The binder covers a patch of helix and neighbouring loops on a protein-serine/threonine phosphatase from Aerococcaceae. Leucines, valines and threonines offer nonpolar surface there, alongside charged and polar side chains. The binder is a nanobody (VHH), and numbering runs sequentially along each chain rather than following an antibody scheme.

Target sequence: MKIKVRSNVGRKRSSNQDYADYFTNQHQQVLFILCDGVGGHQAGDVASKQTTQFLGERFVQTEEKFDLTNIQTWLKEQIEAVNLYIYEKSKSESQLEGMGTTLVAAIVVENQLVIVHVGDSRAYVYKEGQLRQVTEDHSLVNVLIKTGEITKEEGQMHPQRNVVTQSIGGTPDVEAESNLIPLEQVEMLMLCSDGLTNMVEDTQLLEMFNQDRLADDFPEKLIEAANNAGGTDNITVILASEFSNEEVSA

Starting nanobody: QVQLQESGGGLVMTGGSLRLSCAVSGRTFGNYVIAWFRQAPGKEREFVSGMIIEIGYTYSADSVKDRFTISRDKTKNTVYLQMNSLKPEDTAVYYCAAARLTIDIPLRSPDAFKYWGQGTQVTVSS

The two are predicted to dock like this:
Amino acid sequence: MKIKVRSNVGRKRSSNQDYADYFTNQHQQVLFILCDGVGGHQAGDVASKQTTQFLGERFVQTEEKFDLTNIQTWLKEQIEAVNLYIYEKSKSESQLEGMGTTLVAAIVVENQLVIVHVGDSRAYVYKEGQLRQVTEDHSLVNVLIKTGEITKEEGQMHPQRNVVTQSIGGTPDVEAESNLIPLEQVEMLMLCSDGLTNMVEDTQLLEMFNQDRLADDFPEKLIEAANNAGGTDNITVILASEFSNEEVSA
Amino acid sequence: QVQLQESGGGLVMTGGSLRLSCAVSGRTFGNYVIAWFRQAPGKEREFVSGMIIEIGYTYSADSVKDRFTISRDKTKNTVYLQMNSLKPEDTAVYYCAAARLTIDIPLRSPDAFKYWGQGTQVTVSS
């Protein structure tokens, strides 16, 4: 398994509130986690980092090997737990008021790619010249588009286009969404924050995957493309490939 | 469980104003939609105005969007419908309703809403 994690503050932000990492358990299962934090005065980077560490550390500490009968339930239960932890912390510390984060997590179990998310950070899968978004954004504009209240074009220019409808820590309740993808359909997985996808359209992303996915600096090229297009937000990617190899390499 | 209680209905002259309240109890509101519906005698329930609570996004039926305003007070867990320039056609029982927000919720359909108040009567006289 080849894993690359890269993050960049962008051109317009003064701090990076994204956080991404991967965790390997005793059974050589790997959990990928990417969080896009929100909130002033470093509150967003507390939310993103602590969410990632909460889930990752519990994943590593769990002695049982995950399978398809337990992984989705376990992930959803841990996401509910970390949501409440971040929510209560935001209520108890005034400097953390309003903190929250998106979450997208992925793991390969029994030849299935399992993805669970809250918010508008995304998972994509690449196979044989096709790049597909697996997750549906938990965003105001996506709700309005899907229900016919606005067009897709109106959503791109909507004043509240950056508003999520769910986040970790936003409310006491959260409902994570899971997706299962047969691993034979996945040459490469990408997890990303919206700092990439707001700057680089899906057609350009596909072209970059087709041309550059095997390059050692592919994640740097993705970040550079987002920064050249404006770099208005923090930019974070996780790229994973070569899933049949149990050894993890960068 | 979410529980809803409407108040503020009554009799008003054409051109007058009323403010309806919907007191919400039970779960706190992260991912909920609160909407007002109304039902005139012999008619089906129709959508009036709604709000995606956590983010404050509002939307209204075209027939009322220039006269009615939905708002909320987070500290009181209360949603309001300010009704101005009232007409006899606005006479109805007004209900507040709640639904959990999902990606494809039919925002204007009563069938999407699981929780309902008992209603409050609004009568607009000439």
């Amino acid at each position: 398994m080849k894993i690359k994690v890269r993050s960049n503050v962008g051109r317009k932000r003064s701090s990076n509130q994204d956080y991404a990492d991967y965790f390997t358990n005793q059974h050589q299962q790997v959990l990928f986690i990417l969080c896009d934090g929100v909130g002033g005065h470093q509150a967003g980077d507390v939310a993103s980092k602590q969410t990632t560490q909460f889930l990752g550390e519990r994943f590593v500490q769990t002695e049982e090997k995950f399978d398809l009968t337990n992984i989705q339930t376990w992930l959803k239960e841990q996401i509910e737990a970390v949501n409440l932890y971040i929510y209560e912390k935001s209520k108890s510390e005034s400097q953390l008021e309003g903190m929250g984060t998106t979450l997208v997590a992925a793991i390969v179990v029994e030849n299935q790619l399992v993805i669970v998310h809250v918010g508008d950070s995304r998972a994509y899968v690449y196979k044989e010249g096709q790049l597909r978004q697996v997750t549906e954004d938990h965003s105001l504009v996506n709700v309005l588009i899907k229900t016919g209240e606005i067009t897709k074009e109106e959503g791109q220019m909507h004043p509240q286009r950056n508003v999520v409808t769910q986040s970790i820590g936003g409310t006491p309740d959260v409902e994570a969404e899971s997706n299962l993808i047969p691993l034979e359909q996945v040459e490469m997985l990408m997890l990303c924050s919206d700092g990439l996808t707001n700057m680089v359209e899906d057609t350009q992303l596909l072209e970059m995957f087709n041309q550059d996915r095997l390059a050692d600096d592919f994640p740097e090229k993705l970040i550079e493309a987002a920064n050249n297009a404006g770099g208005t937000d923090n930019i974070t990617v996780i790229l994973a490939s070569e899933f049949s190899n149990e050894e993890v390499s960068a | 469980q979410v529980q809803l209680q409407e108040s503020g209905g009554g009799l008003v002259m054409t051109g007058g104003s009323l403010r309806l309240s919907c007191a919400v109890s039970g779960r706190t509101f992260g991912n909920y939609v609160i909407a007002w519906f109304r039902q005139a005698p012999g008619k089906e329930r129709e959508f009036v105005s709604g709000m995606i609570i956590e983010i404050g996004y509002t939307y209204s039926a075209d027939s009322v969007k220039d006269r009615f305003t939905i708002s909320r007070d987070k500290t009181k867990n209360t949603v309001y419908l300010q009704m101005n320039s009232l007409k006899p056609e606005d006479t109805a029982v007004y209900y507040c309703a709640a639904a959990r927000l999902t990606i494809d919720i039919p925002l204007r359909s009563p069938d999407a809403f699981k929780y309902w108040g008992q209603g409050t009567q609004v009568t607009v006289s000439s």

Every structure and every effect on binding described here comes from computation, not from measurement.

At the start, the binder's CDR2 loop sets E54 against target T171, I55 against L140 and V163, and Y57 against L140 and L144. From CDR3, L101 meets target T165, I103 meets N142 and V143, and both L107 and R108 reach E149, the arginine forming a salt bridge. Each round makes replacements in the working design, the best nanobody so far, and is compared with it.

Round 1 tries Y57->M in CDR2, and the variant ranks far lower. The tyrosine lies against target L140 and L144, whereas with methionine the binder cannot be placed reliably. A flexible chain, though hydrophobic, is probably a poor substitute for a broad, rigid ring across two leucines.

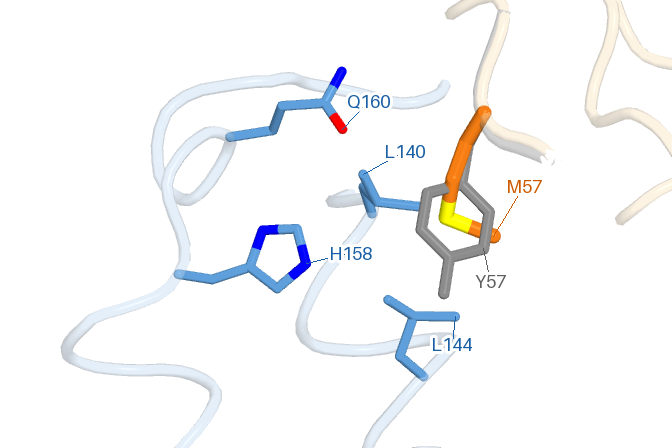
Y57->M is laid onto the earlier pose near target L140, L144, H158 and Q160, with the old side chain gray, the new one orange and target residues blue. The close-ups each come from a single predicted structure, whose polar contacts are dashed; the text counts only contacts that most of the models share.

With R27->L/R108->K in round 2, computed binding goes down sharply. Binder R27, in CDR1, has no consistent partner in the starting design, while R108 pairs with target E149. The variant has no dependable docking arrangement, even though lysine keeps the positive charge. Either replacement could be responsible.

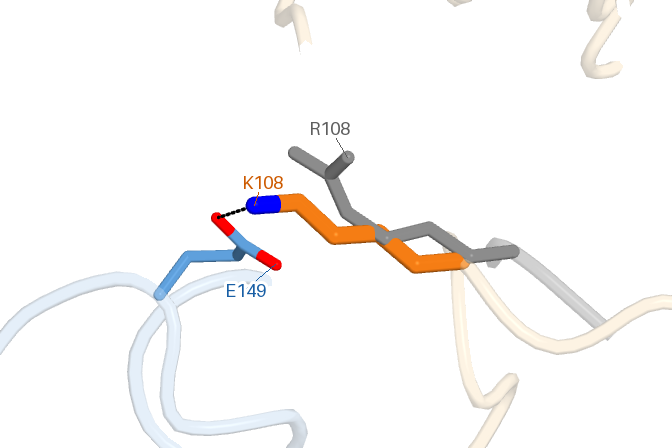
R108->K is shown beside target E149.

Round 3 combines N31->E/R108->S, and the modelled interface deteriorates badly. Binder N31, in CDR1, only grazes target T165 and Q166 beforehand, and the new contacts are too uncertain to read. Serine cannot make the salt bridge to target E149, but the added glutamate may also contribute to the drop.

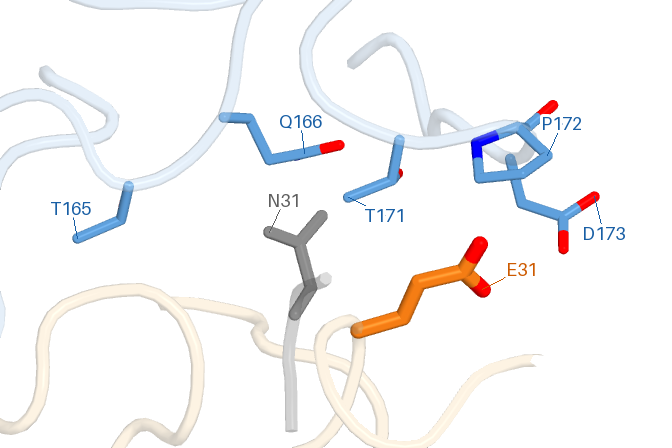
N31->E is shown with target T165, Q166, T171, P172 and D173.

I55->F/D104->S, in round 4, leaves the ranking about the same. The phenylalanine keeps isoleucine's contacts with target L140 and V163, adds T165 and makes a backbone hydrogen bond to Q160. Binder position 104, in CDR3, skims target T147 with either side chain. Binder Y57 gains target H158 and binder L107 gains T147, while binder E54 loses T171. The extra contacts bring no net predicted benefit, and the pair is not kept.

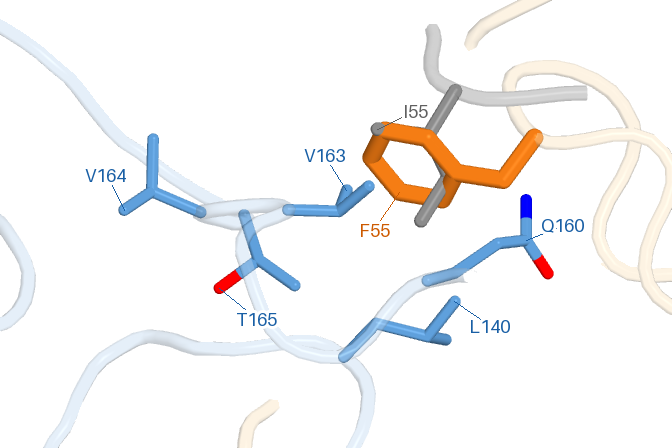
I55->F is shown among target L140, Q160, V163, V164 and T165.

Round 5 brings D104->E/R108->N and ranks much lower. The acid at binder position 104, previously just brushing target T147, grows longer, and the partner of target E149 becomes a short, neutral amide. Losing the charge pair is a plausible cause, though there is no trustworthy model of the complex to confirm it.

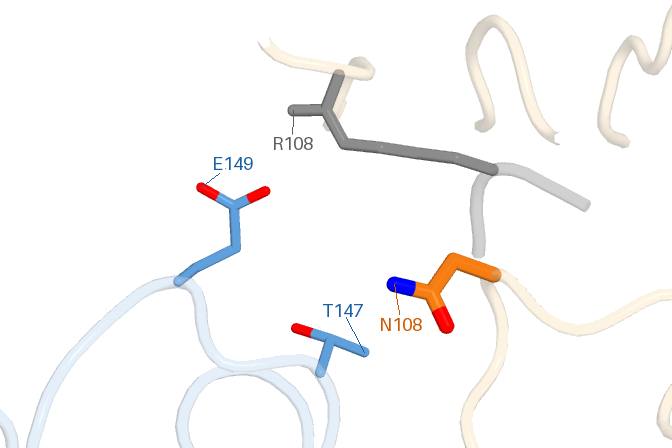
R108->N is shown near target T147 and E149.

In round 6, R108->S is made alone, and computed binding goes down steeply. This replacement is enough to leave the binder without a well-defined position. Arginine's reach and charge toward target E149 appear to anchor CDR3, which would also fit the variants carrying asparagine or the shorter lysine.

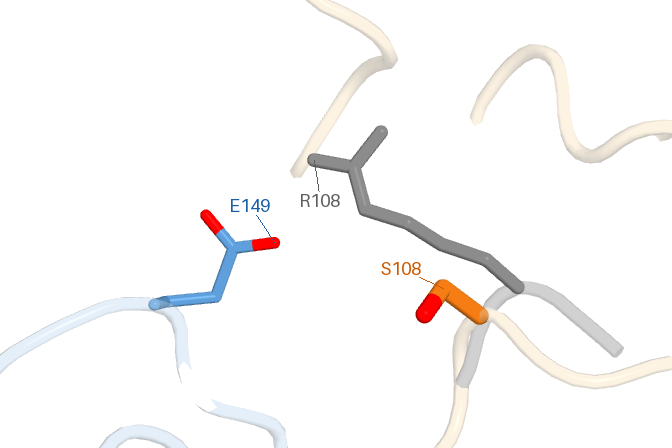
R108->S is shown opposite target E149.

Round 7 tests L101->D in CDR3, and the modelled interface deteriorates severely. Leucine rests on target T165, while the aspartate variant finds no convincing fit. Burying a carboxylate in place of a hydrocarbon probably costs it favorable interactions with water and offers little in return.

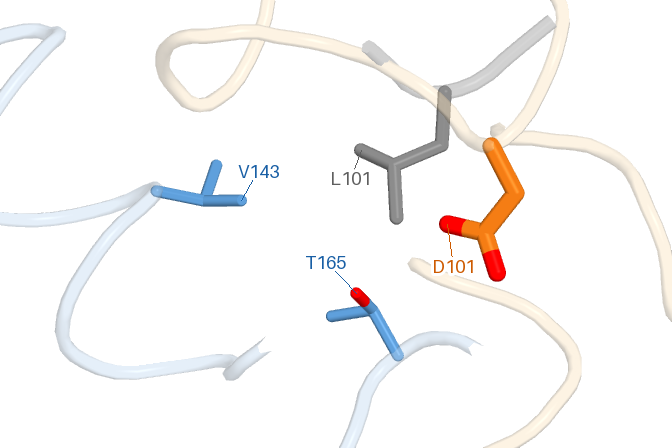
L101->D is laid onto the earlier pose beside target V143 and T165.

With E54->N/D104->H in round 8, the design ranks higher. Binder position 54 trades its contact with target T171 for a hydrogen bond to the backbone of T165. Position 104 goes from glancing off target T147 to lying against K146, and binder L107 gains T147. The hydrogen bond may help, as may removing two negative charges near a surface bearing several acids, but neither replacement is tested alone. Both enter the working design.

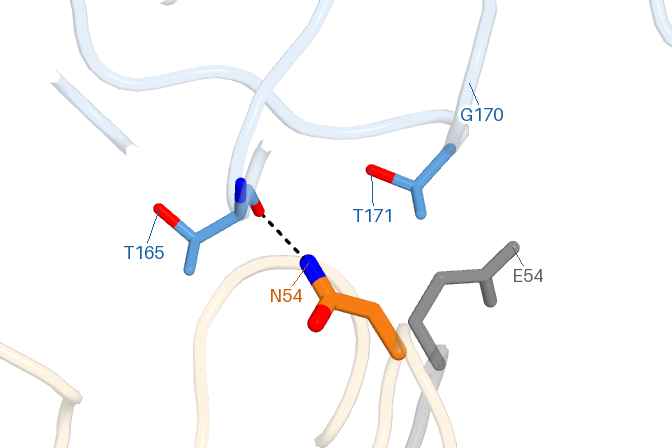
E54->N is shown with target T165, G170 and T171.

Round 9 makes T28->S in CDR1, and computed binding goes down. Threonine has no lasting contact with the target, whereas serine touches target D173. The contacts do not explain the decline, and T28 stays.

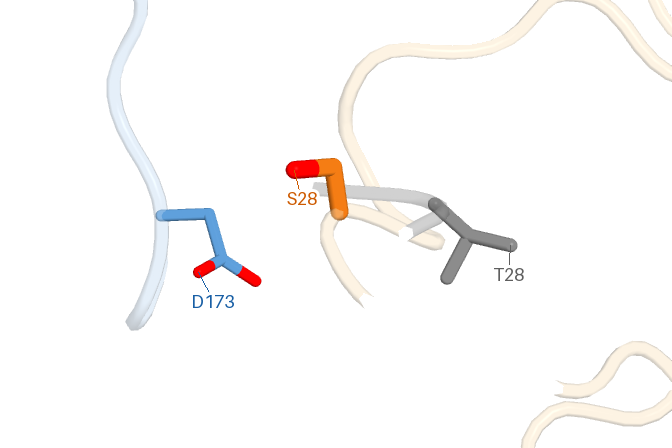
T28->S is shown near target D173, with the old binder laid onto the new pose.

Y57->I, in round 10, ranks far lower. Isoleucine loses target L144 and hardly reaches L140, and the binder shifts. Its Y59 now meets target T147 and E149, and its H104 meets E136. However, binder N54 loses its hydrogen bond and I55 leaves target V163 and T165. The tyrosine seems to help hold the rest of CDR2 in place, and it is retained.

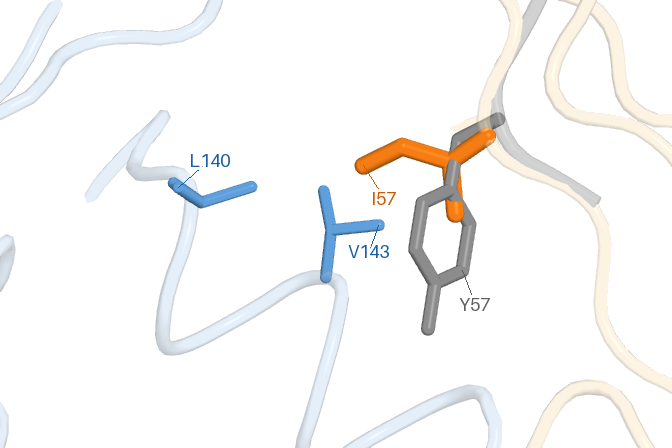
Y57->I is shown by target L140 and V143, with the old binder laid onto the new pose.

Round 11 introduces I55->V, and the modelled interface improves. Valine, one carbon smaller, gives up target L140 but stays against V163 and T165. A compact branched side chain may sit more comfortably on this loop, with binder Y57 still covering L140. The working design takes V55.

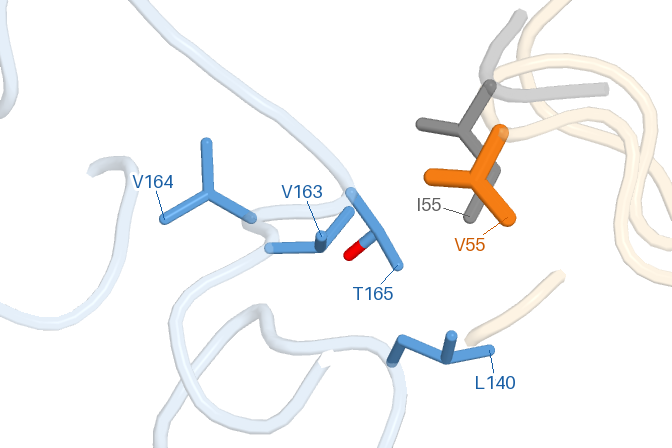
I55->V is shown among target L140, V163, V164 and T165.

Computed binding goes up in round 12 with I105->V/S109->A, both in CDR3. Binder position 105 only grazes target T147 before and after, and position 109 has no regular partner in either form. Nearby, binder I103 gains contact with target V143 and K146, while H104 loses K146. The benefit may be indirect, through how the loop settles, and cannot be assigned to one replacement. Both are carried forward.

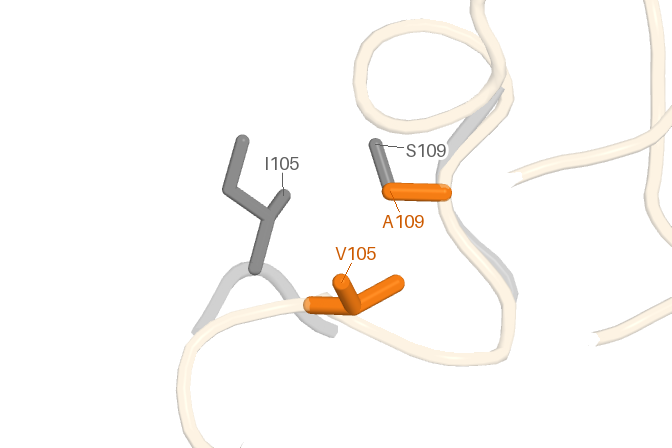
I105->V/S109->A is shown with the old binder laid onto the new pose and no target residue close enough to draw.

Round 13 applies V105->E/L107->Q, and the modelled interface deteriorates greatly. Binder position 105 remains at the fringe of target T147. Leucine 107 touches both T147 and E149 of the target, but glutamine keeps only T147, and binder R108 no longer nestles against E149. Repulsion from the new acid, loss of leucine's nonpolar support, or both may disturb this corner. Neither replacement is kept.

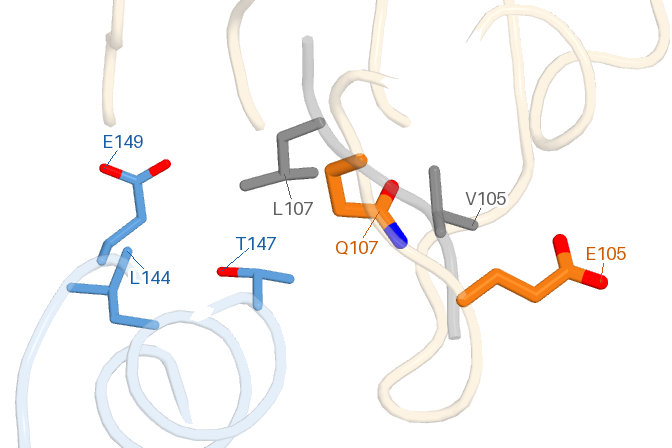
V105->E/L107->Q is shown with target L144, T147 and E149.

After Y57->A/V105->T in round 14, the design ranks much lower. Alanine retains target L140 but not L144, threonine brushes T147 as valine does, and binder L101 comes away from target T165. The other replacements of Y57 make the missing ring the likelier cause, although this pair does not isolate it.

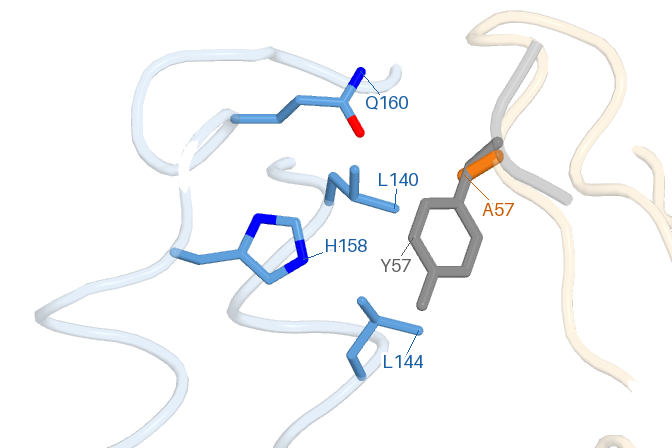
Y57->A is shown near target L140, L144, H158 and Q160.

Round 15 tries N31->R, and computed binding goes down. Asparagine sits against target Q166 in the working design. Arginine instead reaches D173 and forms a salt bridge with E175. An added charge pair evidently need not help, perhaps because binder R27 and R100 already engage these acids. N31 stays.

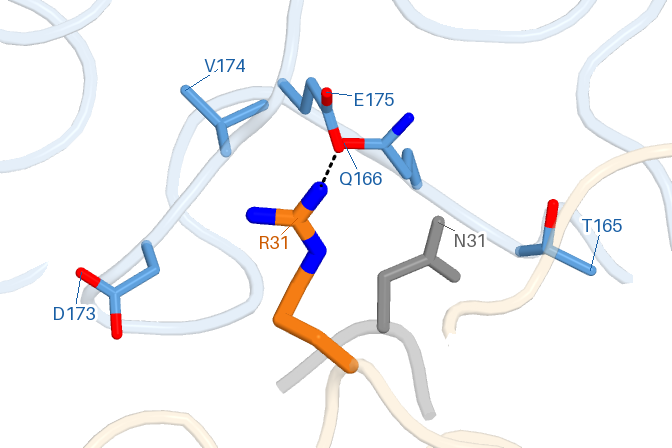
N31->R is shown with target T165, Q166, D173, V174 and E175.

The best design overall is that of round 12, which carries E54->N/I55->V/D104->H/I105->V/S109->A. It ranks far higher than the start, and its interface is predicted with confidence.

Final nanobody: QVQLQESGGGLVMTGGSLRLSCAVSGRTFGNYVIAWFRQAPGKEREFVSGMIINVGYTYSADSVKDRFTISRDKTKNTVYLQMNSLKPEDTAVYYCAAARLTIHVPLRAPDAFKYWGQGTQVTVSS

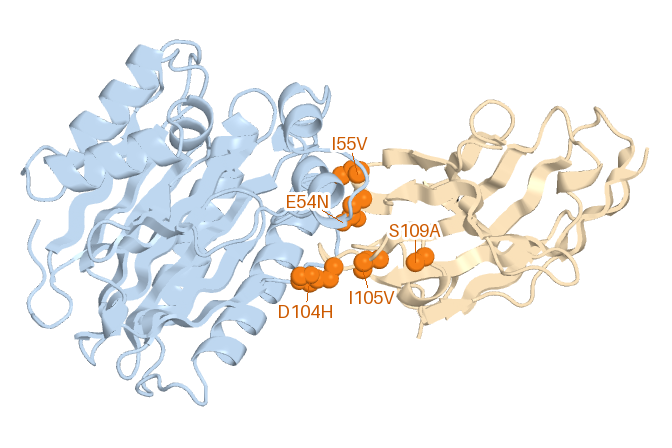
The whole final complex is shown with the target pale blue, the binder pale orange and the side chains that differ from the start as orange spheres.

Against this target, the predictions favor nonpolar packing flanked by well-placed charge pairs. The clearest preferences in the binder are tyrosine at 57 across target L140 and L144, arginine at 108 against E149, and leucine rather than an acid at 101 on V143 and T165. Valine suits position 55 over target V163 and T165, where a bulkier residue shows no advantage. Binder N54, bonded to the backbone of target T165, and L107, on T147 and E149, are supported only by paired replacements, as are H104, V105 and A109. The final model also places binder I103 on target E136, V143 and K146, and pairs binder R27 and R100 with D173 and E175, though none of the three is varied alone.

The predictions argue against removing the ring at binder position 57, replacing R108, putting an acid at 101, or making 105 and 107 polar together. They also prefer T28 to serine and N31 to arginine, even though each alternative makes a new contact with the target.